# Side-Chain Changes in a Minibinder Against a Streptomyces ASCH Domain Protein

The starting design is a 90-residue minibinder that lays its β-strands and adjoining loops across a loop-rich surface of its target, an ASCH domain-containing protein from Streptomyces. All structures and binding effects described here are computed predictions, not measurements.

Target sequence: MRKPTVSEPYPVRALTLWQPHASAVAVLGKDIENRGWPPSSFSGGLILVHAGLDTDQAALRQVPRDLELPRGAVVAIARITGAHTDCDGRCSPWADRDSTWHWELSDAVQLPTPVTEVKGRQRLWVPDDPLRRRVAAALPQNAACLASHLRKEPSASTAALPAAPETVIRPARSSACPSTPTK

Starting design: MSVKLFDYKITLTVDDDDKPTVKAKLKLKDSDGNEHEFEAKGREIFAKRDPERDEFMVNVFVKVNGKWVVVHFIVARDGTVKKVEVSVNN

Backbone model:
């Protein structure tokens, strides 16, 4: 007898970061993302690491000169494993002191070829089916389980999702990706 | 790819404002047994002080066979290496 499925596939979102932070997640072991807001209920989920069009100039000094910096592109998949406050930037070389929230990232898998011509959105955004399929096709062979996961139609994505309550997005004072100010 | 760090030398200098400068020599061996030697400085190293422990978190970035390898050190003010960890990203 099968139990009701309580092990839904990991939910998938995308997160847009300014360079070099996206590349740092993809290939330099950046394990902390600095934000003024928490990942809310998404802890434990997968993110498509999307490099936006902007550059964090101060952060360029924290990375090697020859680091590749794709833009407008998904460069990796990673996992949000948790988030914390009140660490004063001591949790990681990548953590700053100015952001309220430090998002814990792990299990980064670089796409050998970035998925280009992808527009970013605010916050944790939902990638559409074409983007998920493009990313699945770009994953390396040793990530076949992730690729299969991305190709599946999650129950939540094929059902009408309830309207999320209106959410006030607070600005982040992160060196990685400033959020749009909200009241 | 797997990479083993089999020798290293860290030189830490701390100025009057507690800002570190780090140089690193690394000797790494890849899974084929080939040895790679690096002298890292400047933009190849990122170092940050932990004021409560008065220790320095140091990342050394090198490329082995076209892939980034990051060697993490925890270094005391007197230069003693307290922790070493190697990570390889695909």
């Amino acid at each position: 007898m099968r139990k009701p499925t309580v092990s839904e596939p990991y939910p998938v979102r995308a997160l847009t970061l300014w360079q070099p932070h996206a590349s740092a997640v993809a290939v330099l072991g950046k394990d902390i993302e600095n934000r003024g807001w928490p990942p809310s209920s998404f802890s434990g989920g997968l993110i498509l690491v999307h490099a936006g069009l902007d550059t964090d100039q101060a952060a360029l000094r924290q990375v090697p000169r020859d680091l590749e910096l794709p833009r407008g592109a998904v460069v990796a998949i990673a996992r949000i494993t948790g988030a914390h406050t009140d660490c004063d930037g001591r949790c990681s070389p990548w953590a700053d002191r100015d952001s309220t929230w430090h998002w814990e990232l792990s299990d980064a898998v670089q796409l050998p070829t970035p998925v280009t011509e992808v527009k970013g959105r605010q916050r944790l955004w939902v990638p559409d089916d074409p983007l998920r399929r493009r990313v699945a096709a770009a994953l390396p062979q040793n990530a076949a389980c992730l690729a299969s996961h991305l190709r599946k139609e999650p129950s939540a994505s094929t059902a009408a999702l309830p309207a999320a309550p209106e959410t006030v997005i607070r600005p982040a004072r992160s060196s990685a990706c400033p959020s749009t100010p909200t009241k | 790819m797997s990479v083993k760090l089999f020798d290293y030398k860290i030189t830490l200098t701390v100025d009057d404002d507690d800002k570190p400068t780090v140089k690193a020599k690394l000797k790494l061996k890849d899974s084929d047994g080939n040895e790679h030697e690096f002298e890292a400085k400047g933009r190849e190293i990122f170092a940050k002080r932990d004021p409560e422990r008065d220790e320095f978190m140091v990342n050394v970035f090198v490329k082995v066979n076209g892939k980034w390898v990051v060697v993490h050190f925890i270094v005391a003010r007197d230069g003693t290496v307290k922790k070493v960890e190697v990570s390889v990203n695909n």

The binder's Phe61, Trp68 and Val70 cover a largely nonpolar patch around target Leu28 and Pro64, while its Phe46, Met57 and Asn59 gather around target Pro93. Binder Lys48 hydrogen-bonds to the target backbone at Gly89, Ser92 and Ala95, and binder Arg43 does so at Leu60 and Val63. The binder's Asp50 and Glu52 meet target Arg90. Each trial modifies the template, meaning the best design so far.

## Trial 1: K48L/N90D

Against the target, K48L/N90D makes for a far worse predicted binder. On binder strand 4, leucine cannot donate the hydrogen bonds that Lys48 offers the target backbone, and it finds no stable contact. At the binder's C-terminus, Asp90 loses a faint contact with target residues 108–110. The pose shifts, with binder Asn89 bonding to the backbone of target Val25. Losing the lysine is the likelier cause, although the changes are not separated.

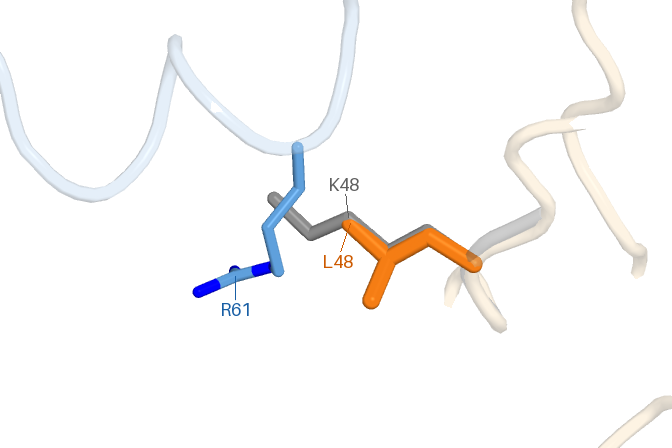
K48L near target Arg61, with the old binder superposed on the new pose, the old side chain in gray, the new in orange and the target residue in blue. Each close-up shows one of several predicted models, with close polar atoms joined by dashes; the description keeps to bonds found in a majority of the models.

## Trial 2: R43Q/E52Q

Under R43Q/E52Q, predicted affinity for the target holds about steady. Both positions lie in binder loops. Gln43 keeps the bonds to the target backbone and replaces a like-charge encounter with target Arg65 by a hydrogen bond. Gln52 trades a salt bridge to target Arg90 for a hydrogen bond. Either neither charge matters much or the effects cancel. The starting design remains the template.

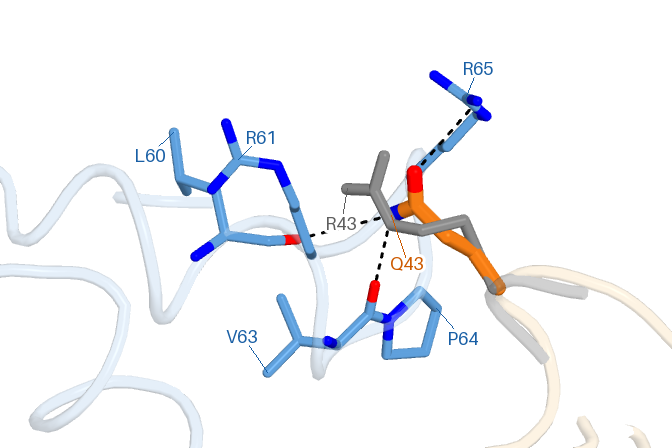
R43Q beside target Leu60, Arg61, Val63, Pro64 and Arg65.

## Trial 3: E52L/F61P

Summed up briefly, the prediction for E52L/F61P is far worse. The variant cannot be placed reliably on the target, so its contacts are unknown. In the template, Phe61 rests against target Leu28, Pro64 and Trp94, and Glu52 pairs with target Arg90. Leucine removes that charge, while proline removes the aromatic ring and a backbone NH, plausibly disrupting strand 5.

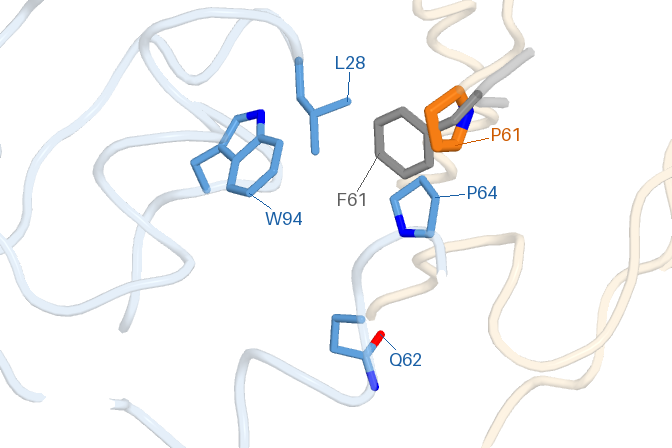
F61P with target Leu28, Gln62, Pro64 and Trp94.

## Trial 4: E44N/R53T

Next to the template, the E44N/R53T variant is predicted to bind better. Neither original loop residue holds a lasting contact, and the replacements only graze the target, Asn44 at Pro64 and Thr53 at Arg90. Removing a positive charge near target Arg90 might help, but the contacts do not explain the gain. Both changes are carried forward.

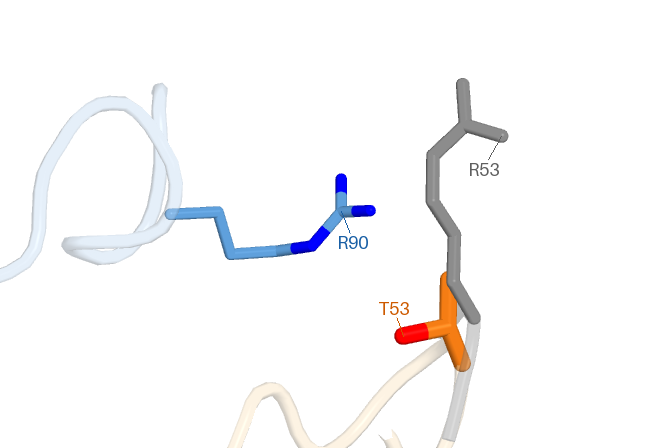
R53T beside target Arg90.

## Trial 5: R43L/H72R

Changed by R43L/H72R, the binder is expected to bind far less strongly. Leu43 still lies against target Arg61 and Arg65 but gives up the backbone hydrogen bonds. On strand 6, Arg72 keeps the histidine's contact with target Pro93 and adds a salt bridge to target Asp31, while binder Lys48 loses its bond to target Ser92. The longer Arg72 may disturb the lysine, though either change could be responsible. Despite the new salt bridge, neither is kept.

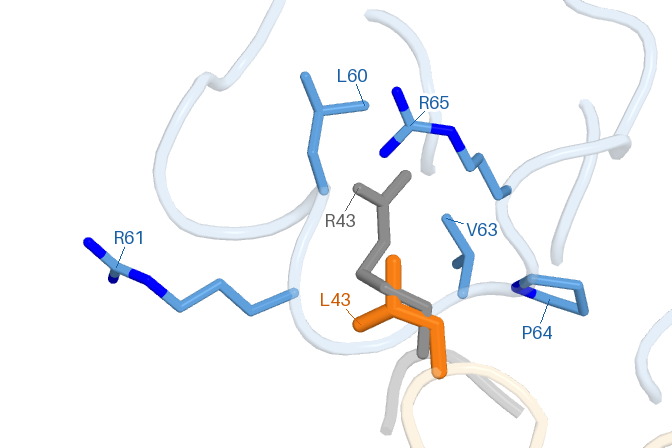
R43L with target Leu60, Arg61, Val63, Pro64 and Arg65.

## Trial 6: F46L/H72K

F46L/H72K makes for a better predicted binder against the target. On strand 4, Leu46 retains the phenylalanine's contacts with target Gln62 and Pro93 and also reaches Trp94, suggesting that the branched side chain fits more closely. Binder Lys72 leaves target Pro93 and only skims Gly29 and Asp31. Elsewhere in the binder, Asn44 settles onto target Pro64, Asn89 bonds to the backbone of target Val27, and Asn59 parts from target Pro93. Neither change can be credited alone, and the pair enters the template.

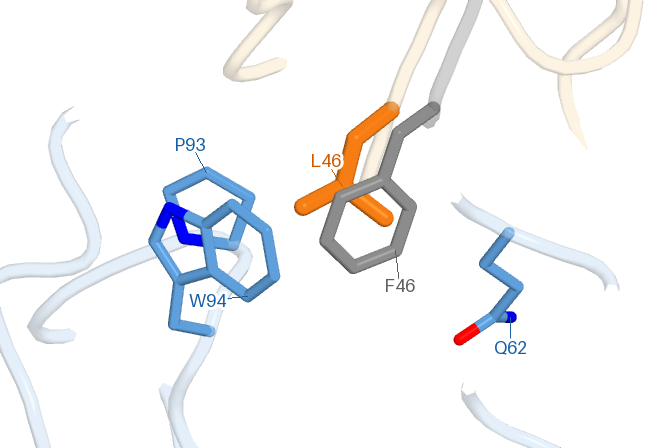
F46L against target Gln62, Pro93 and Trp94.

## Trial 7: M57L/W68D

Under M57L/W68D, computed affinity goes down. On strand 5, Leu57 keeps the methionine's contacts with target Ser92 and Pro93 but not Arg90. On strand 6, Trp68 spans target Val27, Leu28, Pro64, Asp66 and Leu67, whereas Asp68 reaches only Val27. The binder's Asn44, Asn89 and Asn90 also lose interactions. Replacing a broad ring with a small charged group over a mostly nonpolar surface is probably the larger cost, and the template stands.

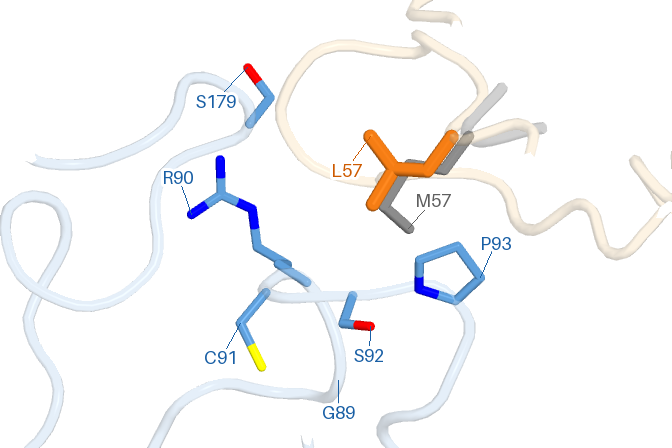
M57L with target residues Gly89 to Pro93 and Ser179.

## Trial 8: R43Y/K72Q

In a word, the predicted effect of R43Y/K72Q is neutral. In the current template, Arg43 no longer bonds to the target backbone, and tyrosine reproduces its packing against target Arg61 and Arg65 without the like charge. Gln72 drops the lysine's marginal contacts, and the binder's terminal asparagines lose hydrogen bonds to target Val27 and Gln110. Reduced repulsion may offset these losses. The changes are not adopted.

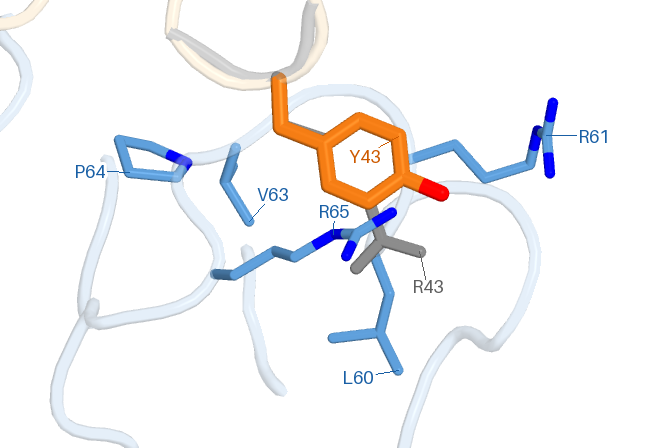
R43Y alongside target Leu60, Arg61, Val63, Pro64 and Arg65.

## Trial 9: L46M/D50N

With L46M/D50N, the binder is expected to bind about as strongly as before. Met46 stays on target Pro93 and Trp94 while releasing Gln62. Further along strand 4, Asn50 loses the aspartate's salt bridge to target Arg90 and scarcely meets that residue. Another nonpolar side chain thus seems adequate at position 46, and the salt bridge appears dispensable. The template is retained.

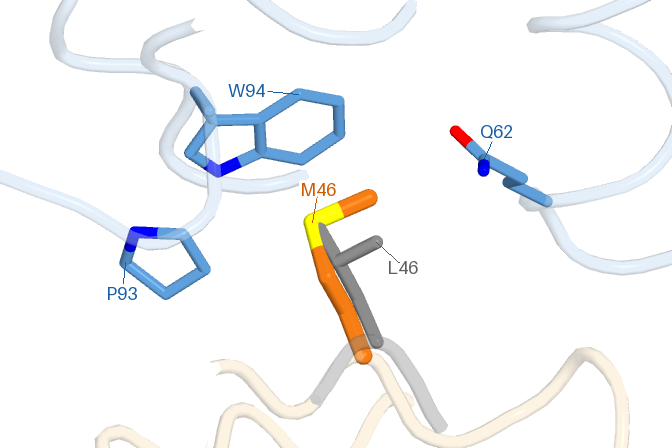
L46M next to target Gln62, Pro93 and Trp94.

## Trial 10: L46E/K48F

Compared with the template, the L46E/K48F variant is modelled as binding far worse. Glu46 keeps only target Pro93 from the leucine's contacts. Phe48 leans on target Arg90, Ser92 and Pro93 but cannot replace the lysine's bonds to the backbone of Gly89 and Ala95. Binder Asp50, Met57 and Asn89 lose interactions too. As in trial 1, position 48 seems to need a hydrogen-bond donor, although a carboxylate against the proline ring may add its own penalty.

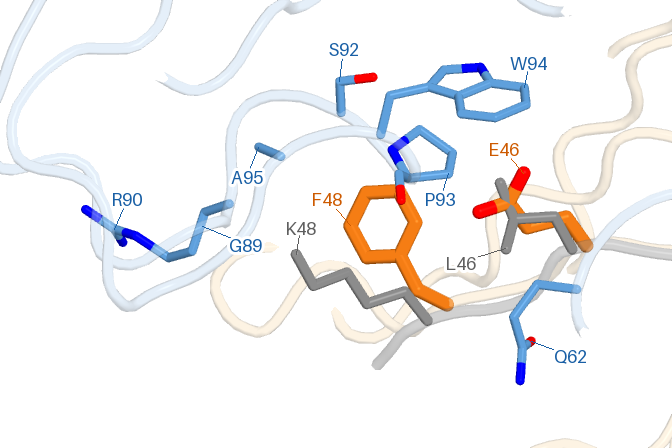
L46E/K48F with target Gln62, Gly89, Arg90 and Ser92 to Ala95.

## Trial 11: L46K/K48R

Against the target, L46K/K48R makes for an essentially unchanged binder in the predictions. Arg48 bonds to the target backbone at Gly89, Ser92, Pro93 and Ala95, apparently filling the lysine's role. Lys46 lies along target Pro93 and Trp94, presumably through its aliphatic stem, and hydrogen-bonds to Gln62. Meanwhile, binder Asp50 loses its salt bridge and binder Asn89 its bond to target Val27. The added hydrogen bonds bring no net gain, so the template stays.

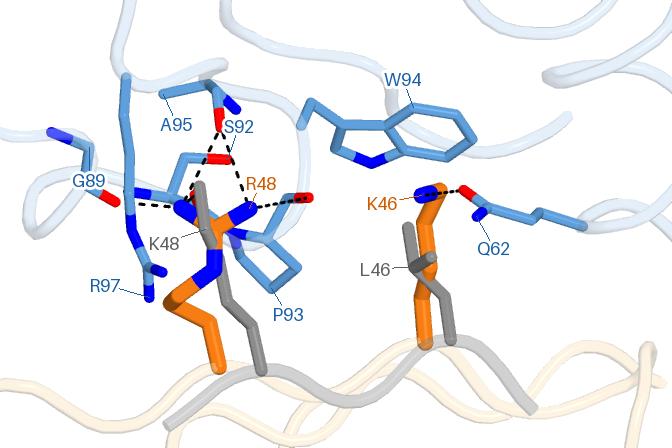
L46K/K48R with target Gln62, Gly89, Ser92 to Ala95 and Arg97.

## Trial 12: N44L/P51Y

Under N44L/P51Y, modelled affinity stays roughly level. Leu44 contacts target Pro64 just as asparagine does. In another binder loop, Tyr51 turns the proline's glancing approach into packing against target Asp88 and Arg90, with a hydrogen bond to Asp88. Binder Asn90, however, loses packing and a hydrogen bond with target Gln110, which may cancel any benefit. Neither change is carried forward.

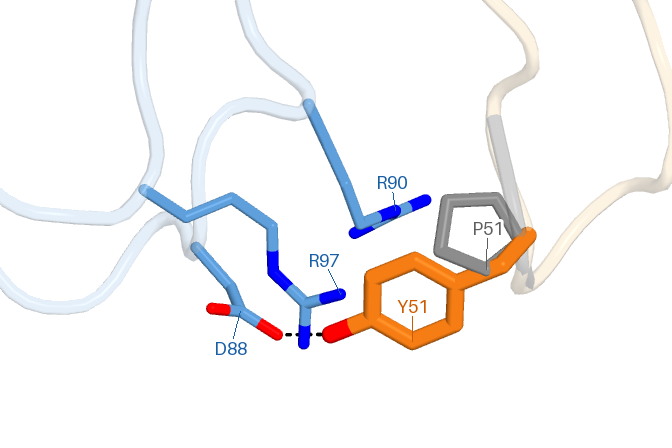
P51Y near target Asp88, Arg90 and Arg97.

## Trial 13: F61I/K72I

The one-word prediction for F61I/K72I is worse. Ile61 holds target Leu28 and Pro64 but misses Trp94, and Ile72 lacks even the lysine's slight contacts. Binder Asn44 and Leu46 withdraw from target Pro64 and Gln62 respectively, while binder Asn90 exchanges one kind of hydrogen bond to target Gln110 for another. Since trial 8 tolerates a contactless residue at position 72, the missing aromatic ring is the more plausible cause.

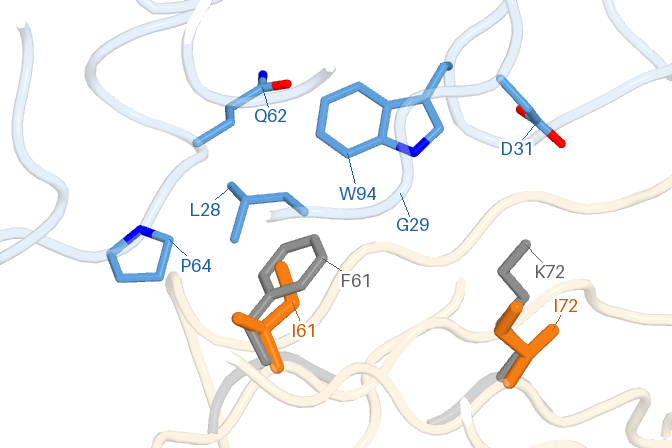
F61I/K72I with target Leu28, Gly29, Asp31, Gln62, Pro64 and Trp94.

## Trial 14: R43V/L46P

If the template takes R43V/L46P, it is predicted to bind far less strongly. Packing fades to light contact at both positions, Val43 with target Arg61 and Arg65, and Pro46 with target Gln62 and Pro93. Binder Asn44 gains hydrogen bonds to the target backbone at Arg61 and Val63, while binder Asn90 loses interactions with target Gln110. Proline may distort strand 4, and valine may be too short to span the arginines.

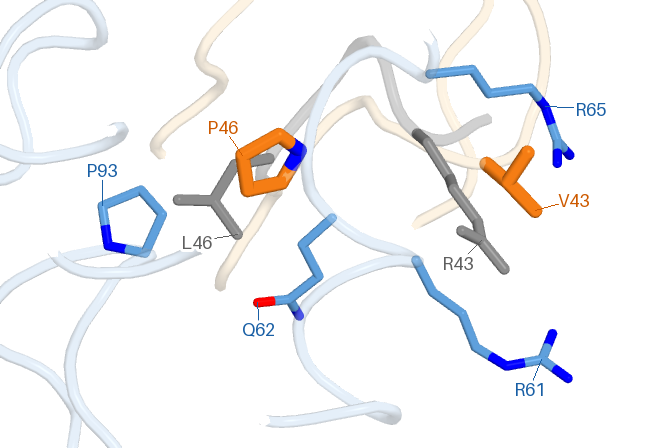
R43V/L46P, with the old binder superposed on the new pose, beside target Arg61, Gln62, Arg65 and Pro93.

## Trial 15: D50E/E52A

Next to the template, the D50E/E52A variant is predicted to bind about equally well. The binder's Asp50 and Glu52 each form a salt bridge with target Arg90, whereas Glu50 only brushes it and Ala52 makes no lasting contact. Binder Asn89 also loses its bond to target Val27. These ion pairs appear to contribute little, perhaps because water competes for them. The template is unchanged.

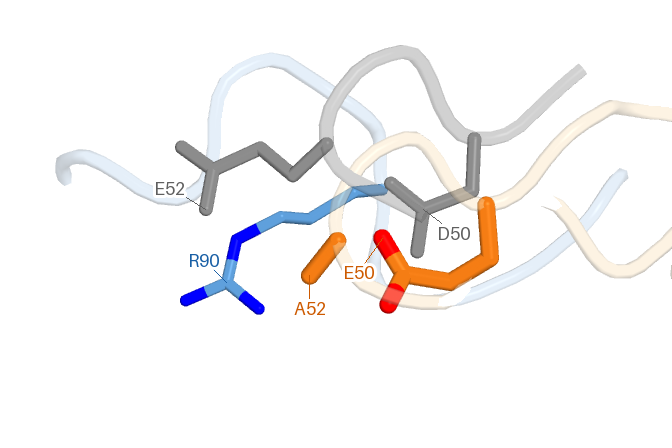
D50E/E52A beside target Arg90.

## The final design and what the target favors

The best design is that of trial 6, which carries E44N/F46L/R53T/H72K. It is predicted to bind far better than the starting design, and its interface is modelled with confidence.

Final design: MSVKLFDYKITLTVDDDDKPTVKAKLKLKDSDGNEHEFEAKGRNILAKRDPETDEFMVNVFVKVNGKWVVVKFIVARDGTVKKVEVSVNN

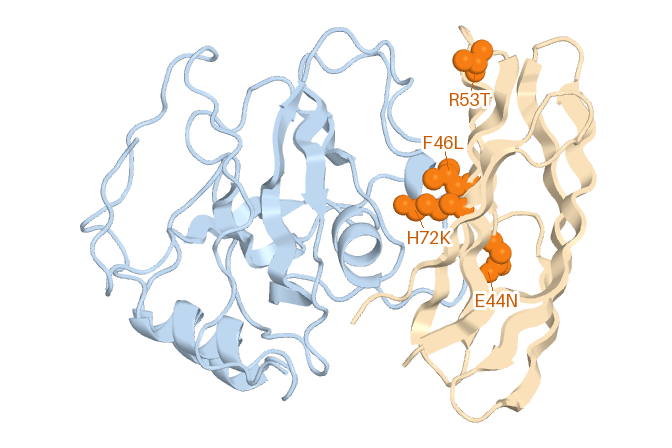
The final complex, with the target in pale blue, the binder in pale orange and the side chains that differ from the start as orange spheres.

Because every trial pairs its changes, preferences at single positions remain inferences. The predictions favor large aromatic residues at binder positions 61 and 68, covering the patch around target Leu28 and Pro64. They also favor a long, positively charged donor at position 48, lysine or arginine, to engage the backbone of the target loop from Gly89 to Ala95. Position 46 suits a flexible aliphatic chain against target Pro93 and Trp94, whether leucine, methionine or the stem of lysine.

Other binder positions allow more freedom. Position 43 accepts arginine, glutamine or tyrosine, although variants carrying leucine or valine there fare poorly, as does the one with arginine at position 72. Salt bridges to target Arg90 appear optional, and added contacts alone do not ensure a predicted gain. The predictions argue against proline in the interface strands, nonpolar residues at position 48, and acidic residues at positions 46 and 68.